# Shaping a nanobody against a phage head-tail adapter protein

The starting design was a 122-residue nanobody with no confidently modelled resting place on its target, a phage head-tail adapter protein. Every structure and binding outcome described here was computed, not measured.

Target sequence: MMSREVLTERLLEAEIALHKLLTGRSTVSLSHGDSAGNNRSYQYSQASIEQLRTYIIELKSQLGLSTGRRRPVGVRL

Starting nanobody: QVQLAESGGGLVQAGGSLRLSCAASGRTDSLDMMGWFRQAPGKERDFVAGISWPFDKDYYADSVKGRFTITRDNYKNTLYLQMDSLKPEDTAVYYCKGYWLGDATGRLQSVWGQGTLVTVSS

A model of the two together, with the target as the first chain:
Amino acid sequence: MMSREVLTERLLEAEIALHKLLTGRSTVSLSHGDSAGNNRSYQYSQASIEQLRTYIIELKSQLGLSTGRRRPVGVRL
Amino acid sequence: QVQLAESGGGLVQAGGSLRLSCAASGRTDSLDMMGWFRQAPGKERDFVAGISWPFDKDYYADSVKGRFTITRDNYKNTLYLQMDSLKPEDTAVYYCKGYWLGDATGRLQSVWGQGTLVTVSS
């Protein structure tokens, strides 16, 4: 599995890529590492921007980070 | 080409404070984000704090939240890390990292600084 340092770095890179697509760049490329140590290059575009958003959510989930400003309703501890 | 230079490391007692600086030079207008990482002896390099000006957000590792503050001076192209309430566990070489998107390739590029040593004695 990727370390927390690598996961955090992937999240930061993915957010930059999302910003560039949102501000008019046609494509961005990211490297995705897998648990077997393989790196794969993946290209995102306006047509696949939702896949990039999904990737960001997954990275945040793996890091234990909240993906929104609101806490789940009815849960207190 | 972007070059990063860290400074401000040193020896400090537990409970003390240090302020790290990372000066960016060269083609700094292409930078999209900067952050701090650290590597303790025998450990992997860990994220400490980052700042993303596209989203106007800063991020902190859980172990430093409430004690460290990342800031950027846009006019000086300098990233700062204010470290308060330092603990022996914060002992590490601290690295600055800058990120930008390659114009022709569409690939994210990055560069590391040389690192600055912070030693926190008990």
């Amino acid at each position: 599995m990727m370390s927390r340092e690598v996961l955090t770095e992937r999240l930061l890179e993915a957010e930059i890529a999302l910003h560039k697509l949102l501000t008019g760049r046609s494509t961005v490329s990211l490297s995705h590492g897998d648990s077997a140590g393989n790196n794969r290059s993946y290209q995102y575009s306006q047509a696949s921007i939702e896949q990039l958003r999904t990737y960001i959510i997954e990275l945040k989930s793996q890091l234990g980070l909240s993906t929104g400003r609101r806490r789940p309703v009815g849960v207190r501890l | 080409q972007v070059q990063l230079a860290e400074s401000g490391g040193g020896l400090v007692q537990a409970g003390g404070s240090l302020r790290l600086s990372c000066a960016a030079s060269g083609r700094t207008d292409s930078l999209d984000m900067m952050g701090w990482f650290r590597q303790a002896p025998g450990k992997e390099r860990d994220f400490v704090a980052g700042i993303s000006w596209p989203f106007d957000k800063d991020y902190y590792a859980d172990s430093v939240k409430g004690r460290f503050t990342i800031t950027r001076d846009n006019y000086k192209n300098t990233l700062y890390l204010q470290m308060d309430s330092l603990k022996p566990e914060d002992t590490a070489v601290y690295y600055c990292k800058g990120y930008w998107l390659g114009d022709a390739t569409g690939r994210l590029q990055s560069v590391w600084g040389q690192g600055t040593l912070v030693t926190v004695s008990s």

Residues are numbered sequentially along each chain, without an antibody numbering scheme. Each candidate was made from, and compared with, the parent sequence, meaning the best design up to that point.

## The CDR1 and CDR3 loops

The first candidate, K97Y+G106Y, put tyrosines at two CDR3 positions, neither of which had contacts that could be assigned. Scored against the target, it showed a predicted loss in affinity. It still lacked a reliable pose, so contacts could not explain the result, and the starting design remained the parent.

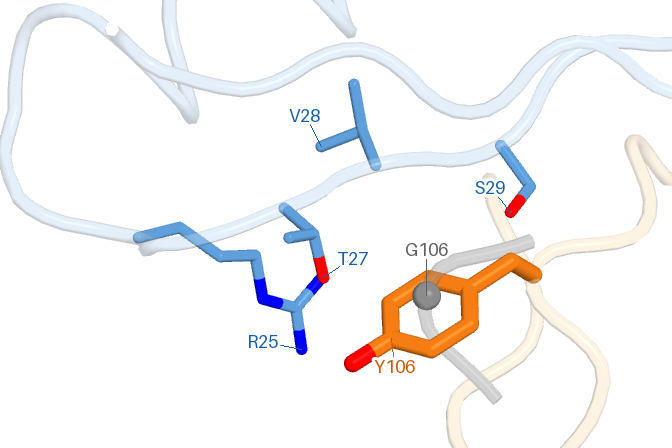
G106Y is shown near target R25, T27, V28 and S29, with the old side chain gray, the new one orange and the target's residues blue. Each close-up shows one of several predicted models, with close polar atoms joined by dashes; the description keeps to bonds found in a majority of the models.

M33G removed a long CDR1 side chain whose placement against the target was likewise uncertain. With M33G, the binder was expected to bind far more tightly. A pose emerged in which G33 just grazed I16 on the target helix, suggesting that methionine had obstructed a close approach. This became the parent sequence.

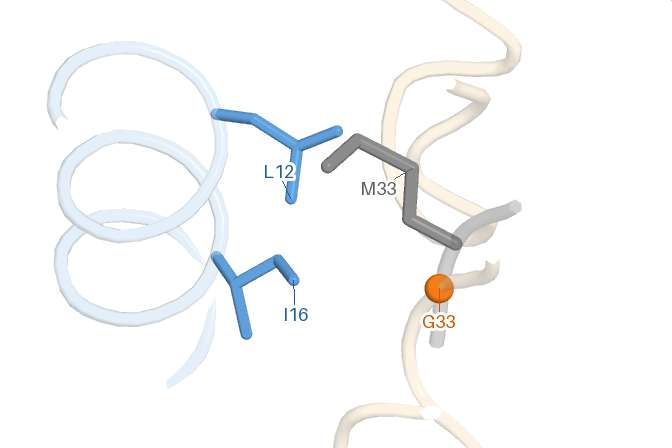
M33G is shown with target L12 and I16.

R107Q replaced a CDR3 arginine that only brushed target S29, S31 and S41. The modelled interaction was essentially undisturbed. Glutamine rested against target S29 and hydrogen-bonded to its backbone and to S31. Such bonds may merely replace bonds to water, and the parent kept arginine.

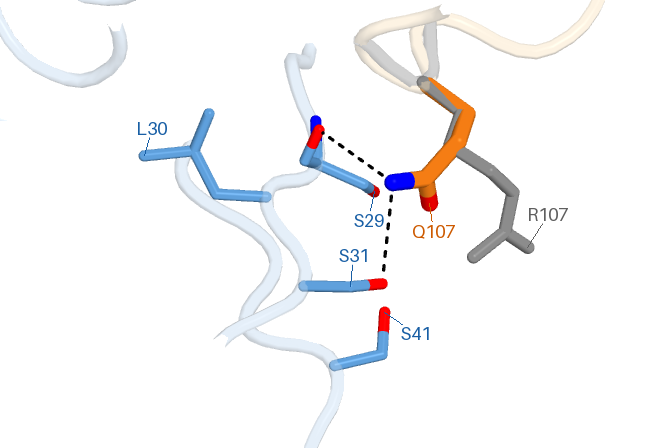
R107Q is shown with target S29, L30, S31 and S41.

## Around the target's H19 and R25

P54G removed a CDR2 proline that lay against target H19. Scored against the target, this variant gave a predicted gain in affinity. The backbone of G54 hydrogen-bonded to H19, and the binder's F55 settled onto target L18 and L22, although its Y59 left target T8. Glycine offers flexibility and a backbone NH that proline lacks, which probably let the loop fit the helix better. P54G was carried forward.

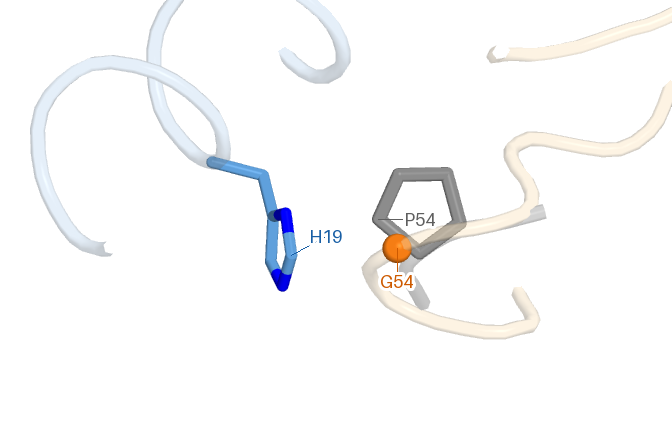
P54G is shown with target H19.

L101I+G106N changed two CDR3 residues. L101 had touched target K20 and V28, while G106 had formed a backbone-to-backbone hydrogen bond with target S29. With this pair, the binder was expected to bind more tightly.

I101 now lay against target I16, K20 and R25. N106 kept the backbone bond, rested on target T27 and hydrogen-bonded to R25 and T27, while the binder's D103 gained a salt bridge to R25. This polar network plausibly secured CDR3 where the target's loop meets its strand, but neither mutation was tested alone. Both entered the parent sequence.

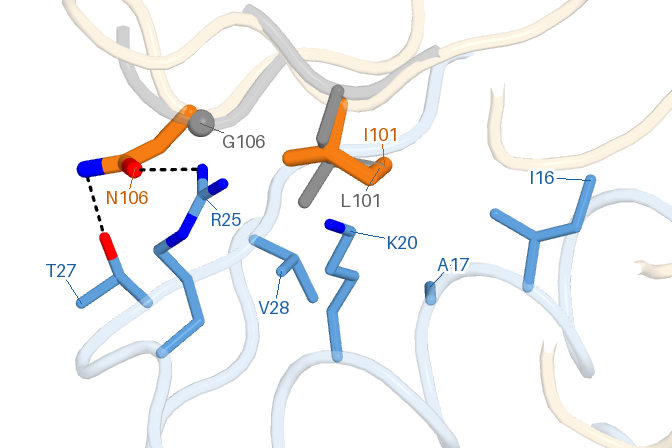
L101I+G106N is shown with target I16, A17, K20, R25, T27 and V28.

## The face of the helix

D32Q+Y59W altered CDR1 and CDR2 together. D32 had touched target I16 and K20, forming a salt bridge with the latter. Y59 had covered target L11, L12 and E15 and hydrogen-bonded to E15. The pair undermined the modelled interaction.

Q32 kept the packing without the salt bridge, and W59 reached target T8 but lost the hydrogen bond. Elsewhere, the binder's F47, G54 and I101 lost their respective contacts with target L12, H19 and R25. New contacts from its R107 and L108 apparently did not compensate. Either mutation could have been responsible, and both were dropped.

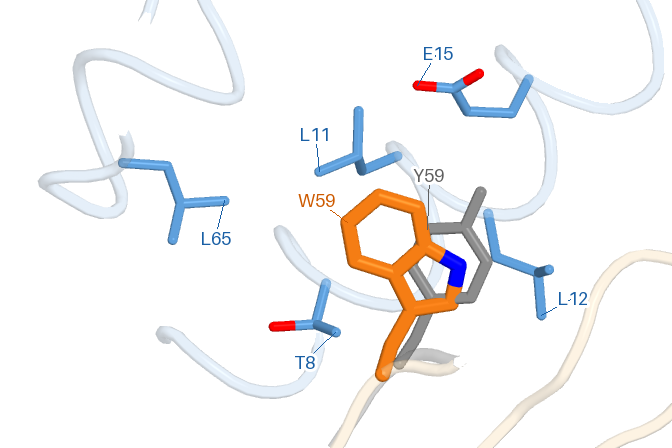
Y59W is shown with target T8, L11, L12, E15 and L65.

S52Q+Y99P came next. S52 in CDR2 had made only glancing contact with target L12 and I16, whereas Y99 in CDR3 had spread across target E9, L12, E13 and I16 and hydrogen-bonded to E9. The variant showed a large predicted loss in affinity and was discarded.

Q52 leaned on target I16, but P99 had no stable contact, and the binder's G54 and G102 lost their backbone bonds to target H19 and R25. Losing the broad aromatic surface and constraining the loop with proline were likely costs, though a contribution from S52Q could not be excluded.

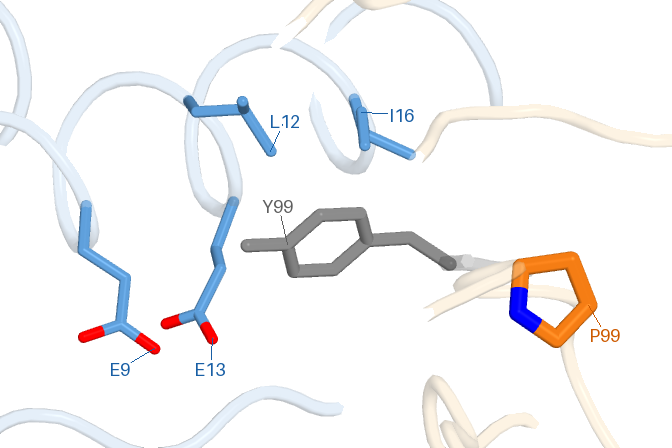
Y99P is shown with target E9, L12, E13 and I16.

Y59F removed just the hydroxyl from the CDR2 tyrosine that hydrogen-bonded to target E15. With it, the binder was expected to bind about as tightly. The ring still covered target L11, L12 and E15, suggesting that the missing hydrogen bond had contributed little. The parent kept tyrosine.

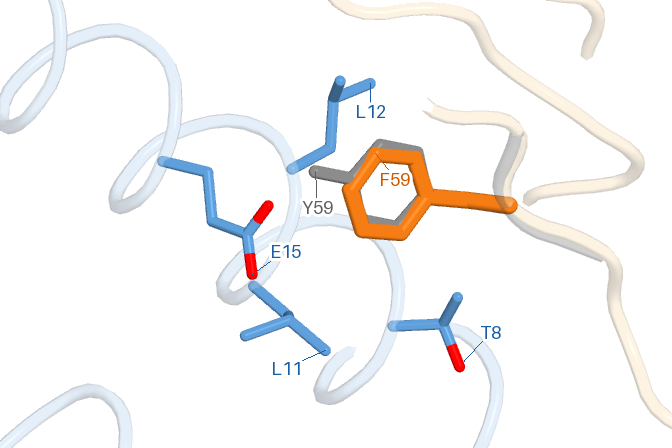
Y59F is shown with target T8, L11, L12 and E15.

D32F exchanged the CDR1 aspartate paired with target K20 for an aromatic ring. Due to this mutation, the predicted interaction weakened. F32 lay against target H19 and K20, and the binder's L108 reached target I16, but the salt bridge was gone. Nonpolar contact appeared to be a poor substitute for the charge pair, so D32 stayed.

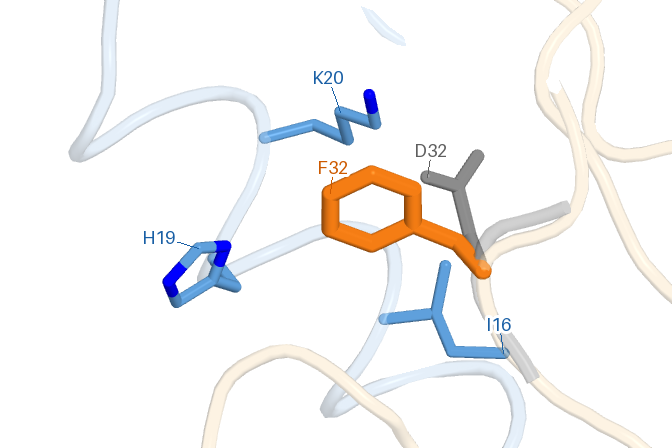
D32F is shown with target I16, H19 and K20.

## From the end of the helix to the strand

G102S added a small side chain to a CDR3 glycine whose backbone hydrogen-bonded to target R25. Scoring predicted no appreciable change in affinity. Serine kept that bond, although the binder's I101 slipped off R25. A backbone contact can survive a change of side chain, which probably explained the tolerance. The parent was unchanged.

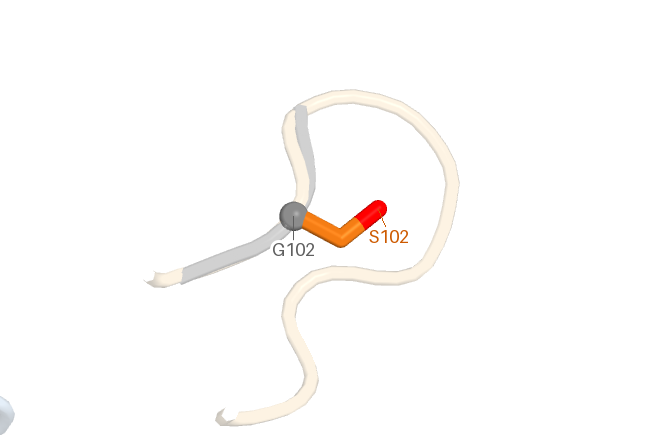
G102S is shown with no target residue close enough to be drawn.

F55W enlarged the CDR2 ring that sat on target E15, L18, H19 and L22. With F55W, the binder was expected to hold on about equally well. Tryptophan covered the same residues and hydrogen-bonded to the backbone of E15, while the binder's I101 and N106 gained contacts with target R25. Phenylalanine seemingly served this patch well enough already, and it was retained.

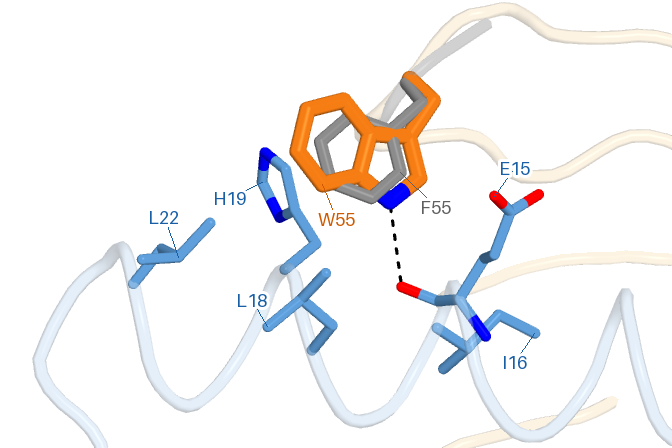
F55W is shown with target E15, I16, L18, H19 and L22.

S52G+L108K combined a change to the CDR2 serine that skimmed target L12 and I16 with one in CDR3. There, L108 had rested on target E13 and L30 and paired its backbone with that of S29. The modelled interaction was severely undermined, and the parent stood.

G52 remained peripheral, but K108 held no lasting contact, despite the acidic target E13 that leucine had touched. The binder's F55 moved from target L18 and L22 toward I16, its K57 lost packing on target E15, and its I101 gained contacts with target A17 and K20. Placing a charge in a partly nonpolar site may have shifted the whole binder, although L108K was not separated from S52G.

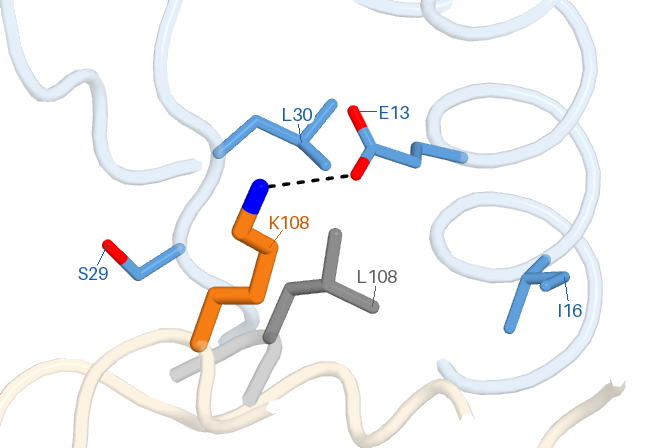
L108K is shown with target E13, I16, S29 and L30.

## Aromatic and charged contacts along the helix

Y99N put a small amide in place of the CDR3 ring spanning target E9, L12, E13 and I16. Scored against the target, it gave a predicted loss in affinity. N99 scarcely reached I16, and a new salt bridge from the binder's K97 to target E13 did not make up the difference. This single mutation supported the inference that tyrosine's reach mattered, and Y99 stayed.

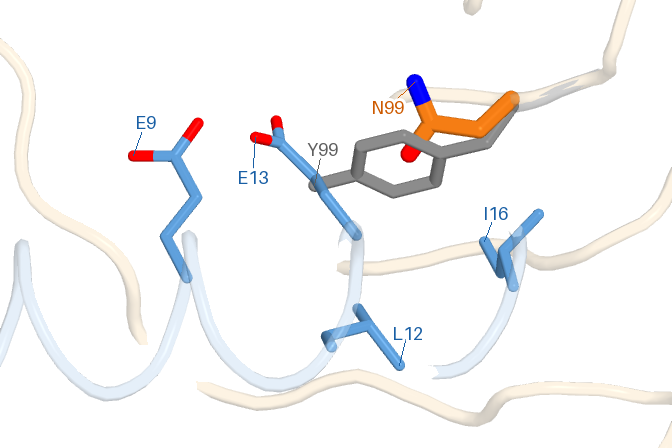
Y99N is shown with target E9, L12, E13 and I16.

D32Q+K57S neutralized two binder charges. D32 had paired with target K20, while K57 in CDR2 had packed against and formed a salt bridge with target E15, close to the like-charged target K60. With both mutations, the binder was expected to bind less tightly.

Q32 still touched target I16 and K20, and S57 hydrogen-bonded to E15, but both salt bridges vanished. The binder's F47, G54 and I101 lost the same contacts as in the earlier D32Q candidate, hinting at an effect of the shared mutation. The role of K57S remained unresolved, and neither change was kept.

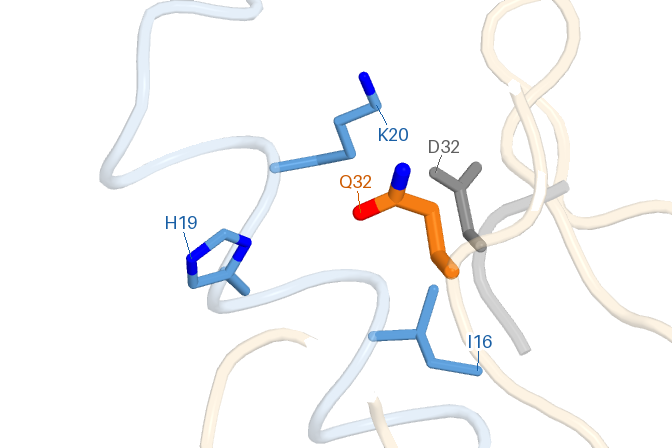
D32Q is shown with target I16, H19 and K20.

## Positions around the target's L12 and I16

I51M replaced a CDR2 isoleucine in marginal contact with target L12. It left the predicted interaction much as it was. Methionine was just as peripheral, and the only addition was the binder's N106 resting on target R25. The position probably lay too far out to matter much, and the parent kept isoleucine.

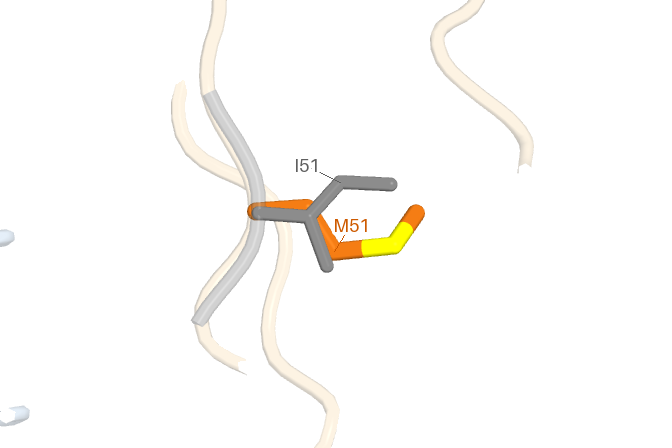
I51M is shown with no target residue close enough to be drawn.

D32Y placed tyrosine where the CDR1 aspartate had touched target I16 and paired with K20. The computed result was a loss in affinity. Y32 contacted only K20, without a salt bridge. The binder's G54 and G102 lost their bonds to target H19 and R25, and its I101 left target I16. Every replacement tried at position 32 had removed the negative charge, the likeliest common cost, so aspartate was retained.

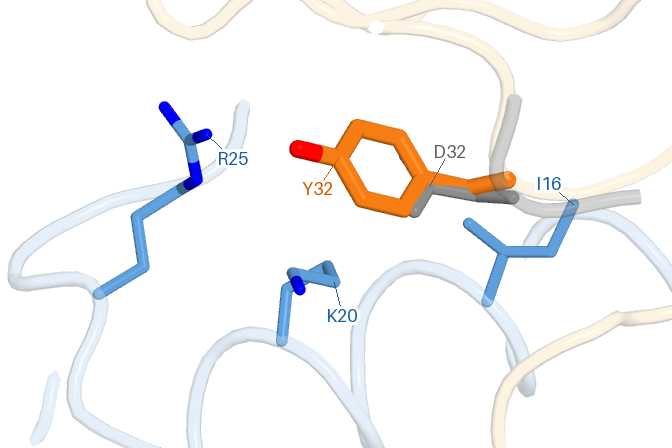
D32Y is shown with target I16, K20 and R25.

G33A added a methyl group to the CDR1 glycine that grazed target I16. With G33A, the binder was expected to bind just as tightly. A33 and the binder's L108 both packed against I16, while its D32 and I101 lost packing on target K20 and R25, respectively. There seemed to be room for a small side chain, but no net benefit, and glycine stayed.

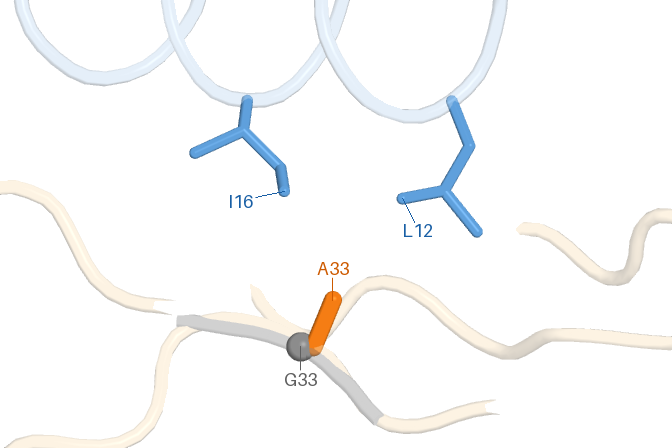
G33A is shown with target L12 and I16.

L108W enlarged the CDR3 leucine that touched target E13 and L30 and paired with the backbone of S29. Due to L108W, the modelled interaction was weakened. Tryptophan preserved those contacts and added target I16, and the binder's N106 gained packing on target R25, but its I101 lost I16. The bulky ring may have crowded its neighbour, though the contacts did not fully explain the loss. Leucine was kept.

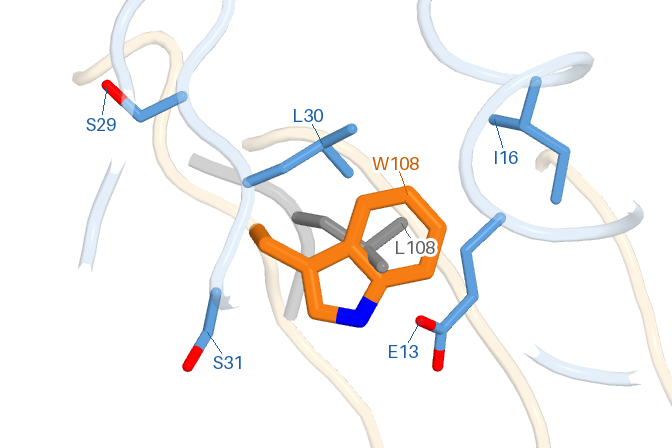
L108W is shown with target E13, I16, S29, L30 and S31.

## The assembled interface

The best design carried M33G+P54G+L101I+G106N. It was predicted to bind far better than the starting design, with a confidently modelled interface.

Final nanobody: QVQLAESGGGLVQAGGSLRLSCAASGRTDSLDGMGWFRQAPGKERDFVAGISWGFDKDYYADSVKGRFTITRDNYKNTLYLQMDSLKPEDTAVYYCKGYWIGDATNRLQSVWGQGTLVTVSS

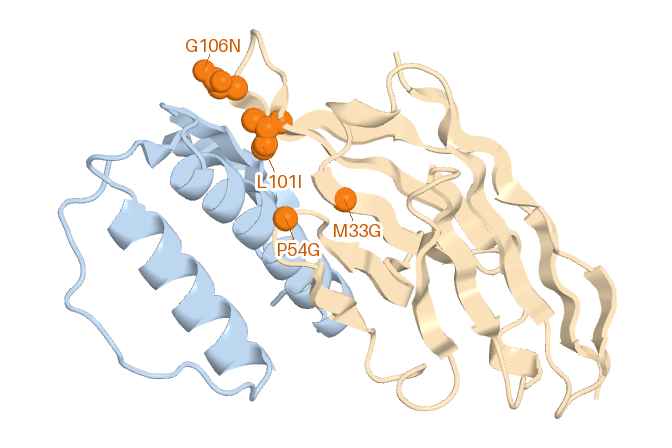
The whole final complex is shown with the target pale blue, the binder pale orange and the side chains that differ from the start as orange spheres.

The predictions favored a binder that lay along the target helix and reached onto the adjoining loop and strand. Aromatic residues covered the helix, with the binder's Y99 across target E9, L12, E13 and I16, its F55 on target L18 and L22, and its Y59 on target L11, L12 and E15. Phenylalanine served equally well at 59, as did tryptophan at 55. The framework's F37 and F47 extended this cover toward target E5 and E9.

Among the charges, the best-supported preference was for binder D32 opposite target K20. The binder's K57, D62, K97 and D103 also paired with target E15, R4, E9 and R25, respectively, though none was tested alone. Close fit was favored by glycine or alanine at binder position 33 and glycine at 54. Toward the strand, the predictions favored I101 together with N106, plus a medium-sized nonpolar leucine at 108, with positions 106 and 108 bonding through their backbones to target S29.

The predictions argued against methionine at binder position 33, proline at 54, neutral replacements at 32, loss of the ring at 99, and tryptophan or probably lysine at 108. Extra hydrogen bonds alone, as at positions 55 and 107, brought no predicted advantage.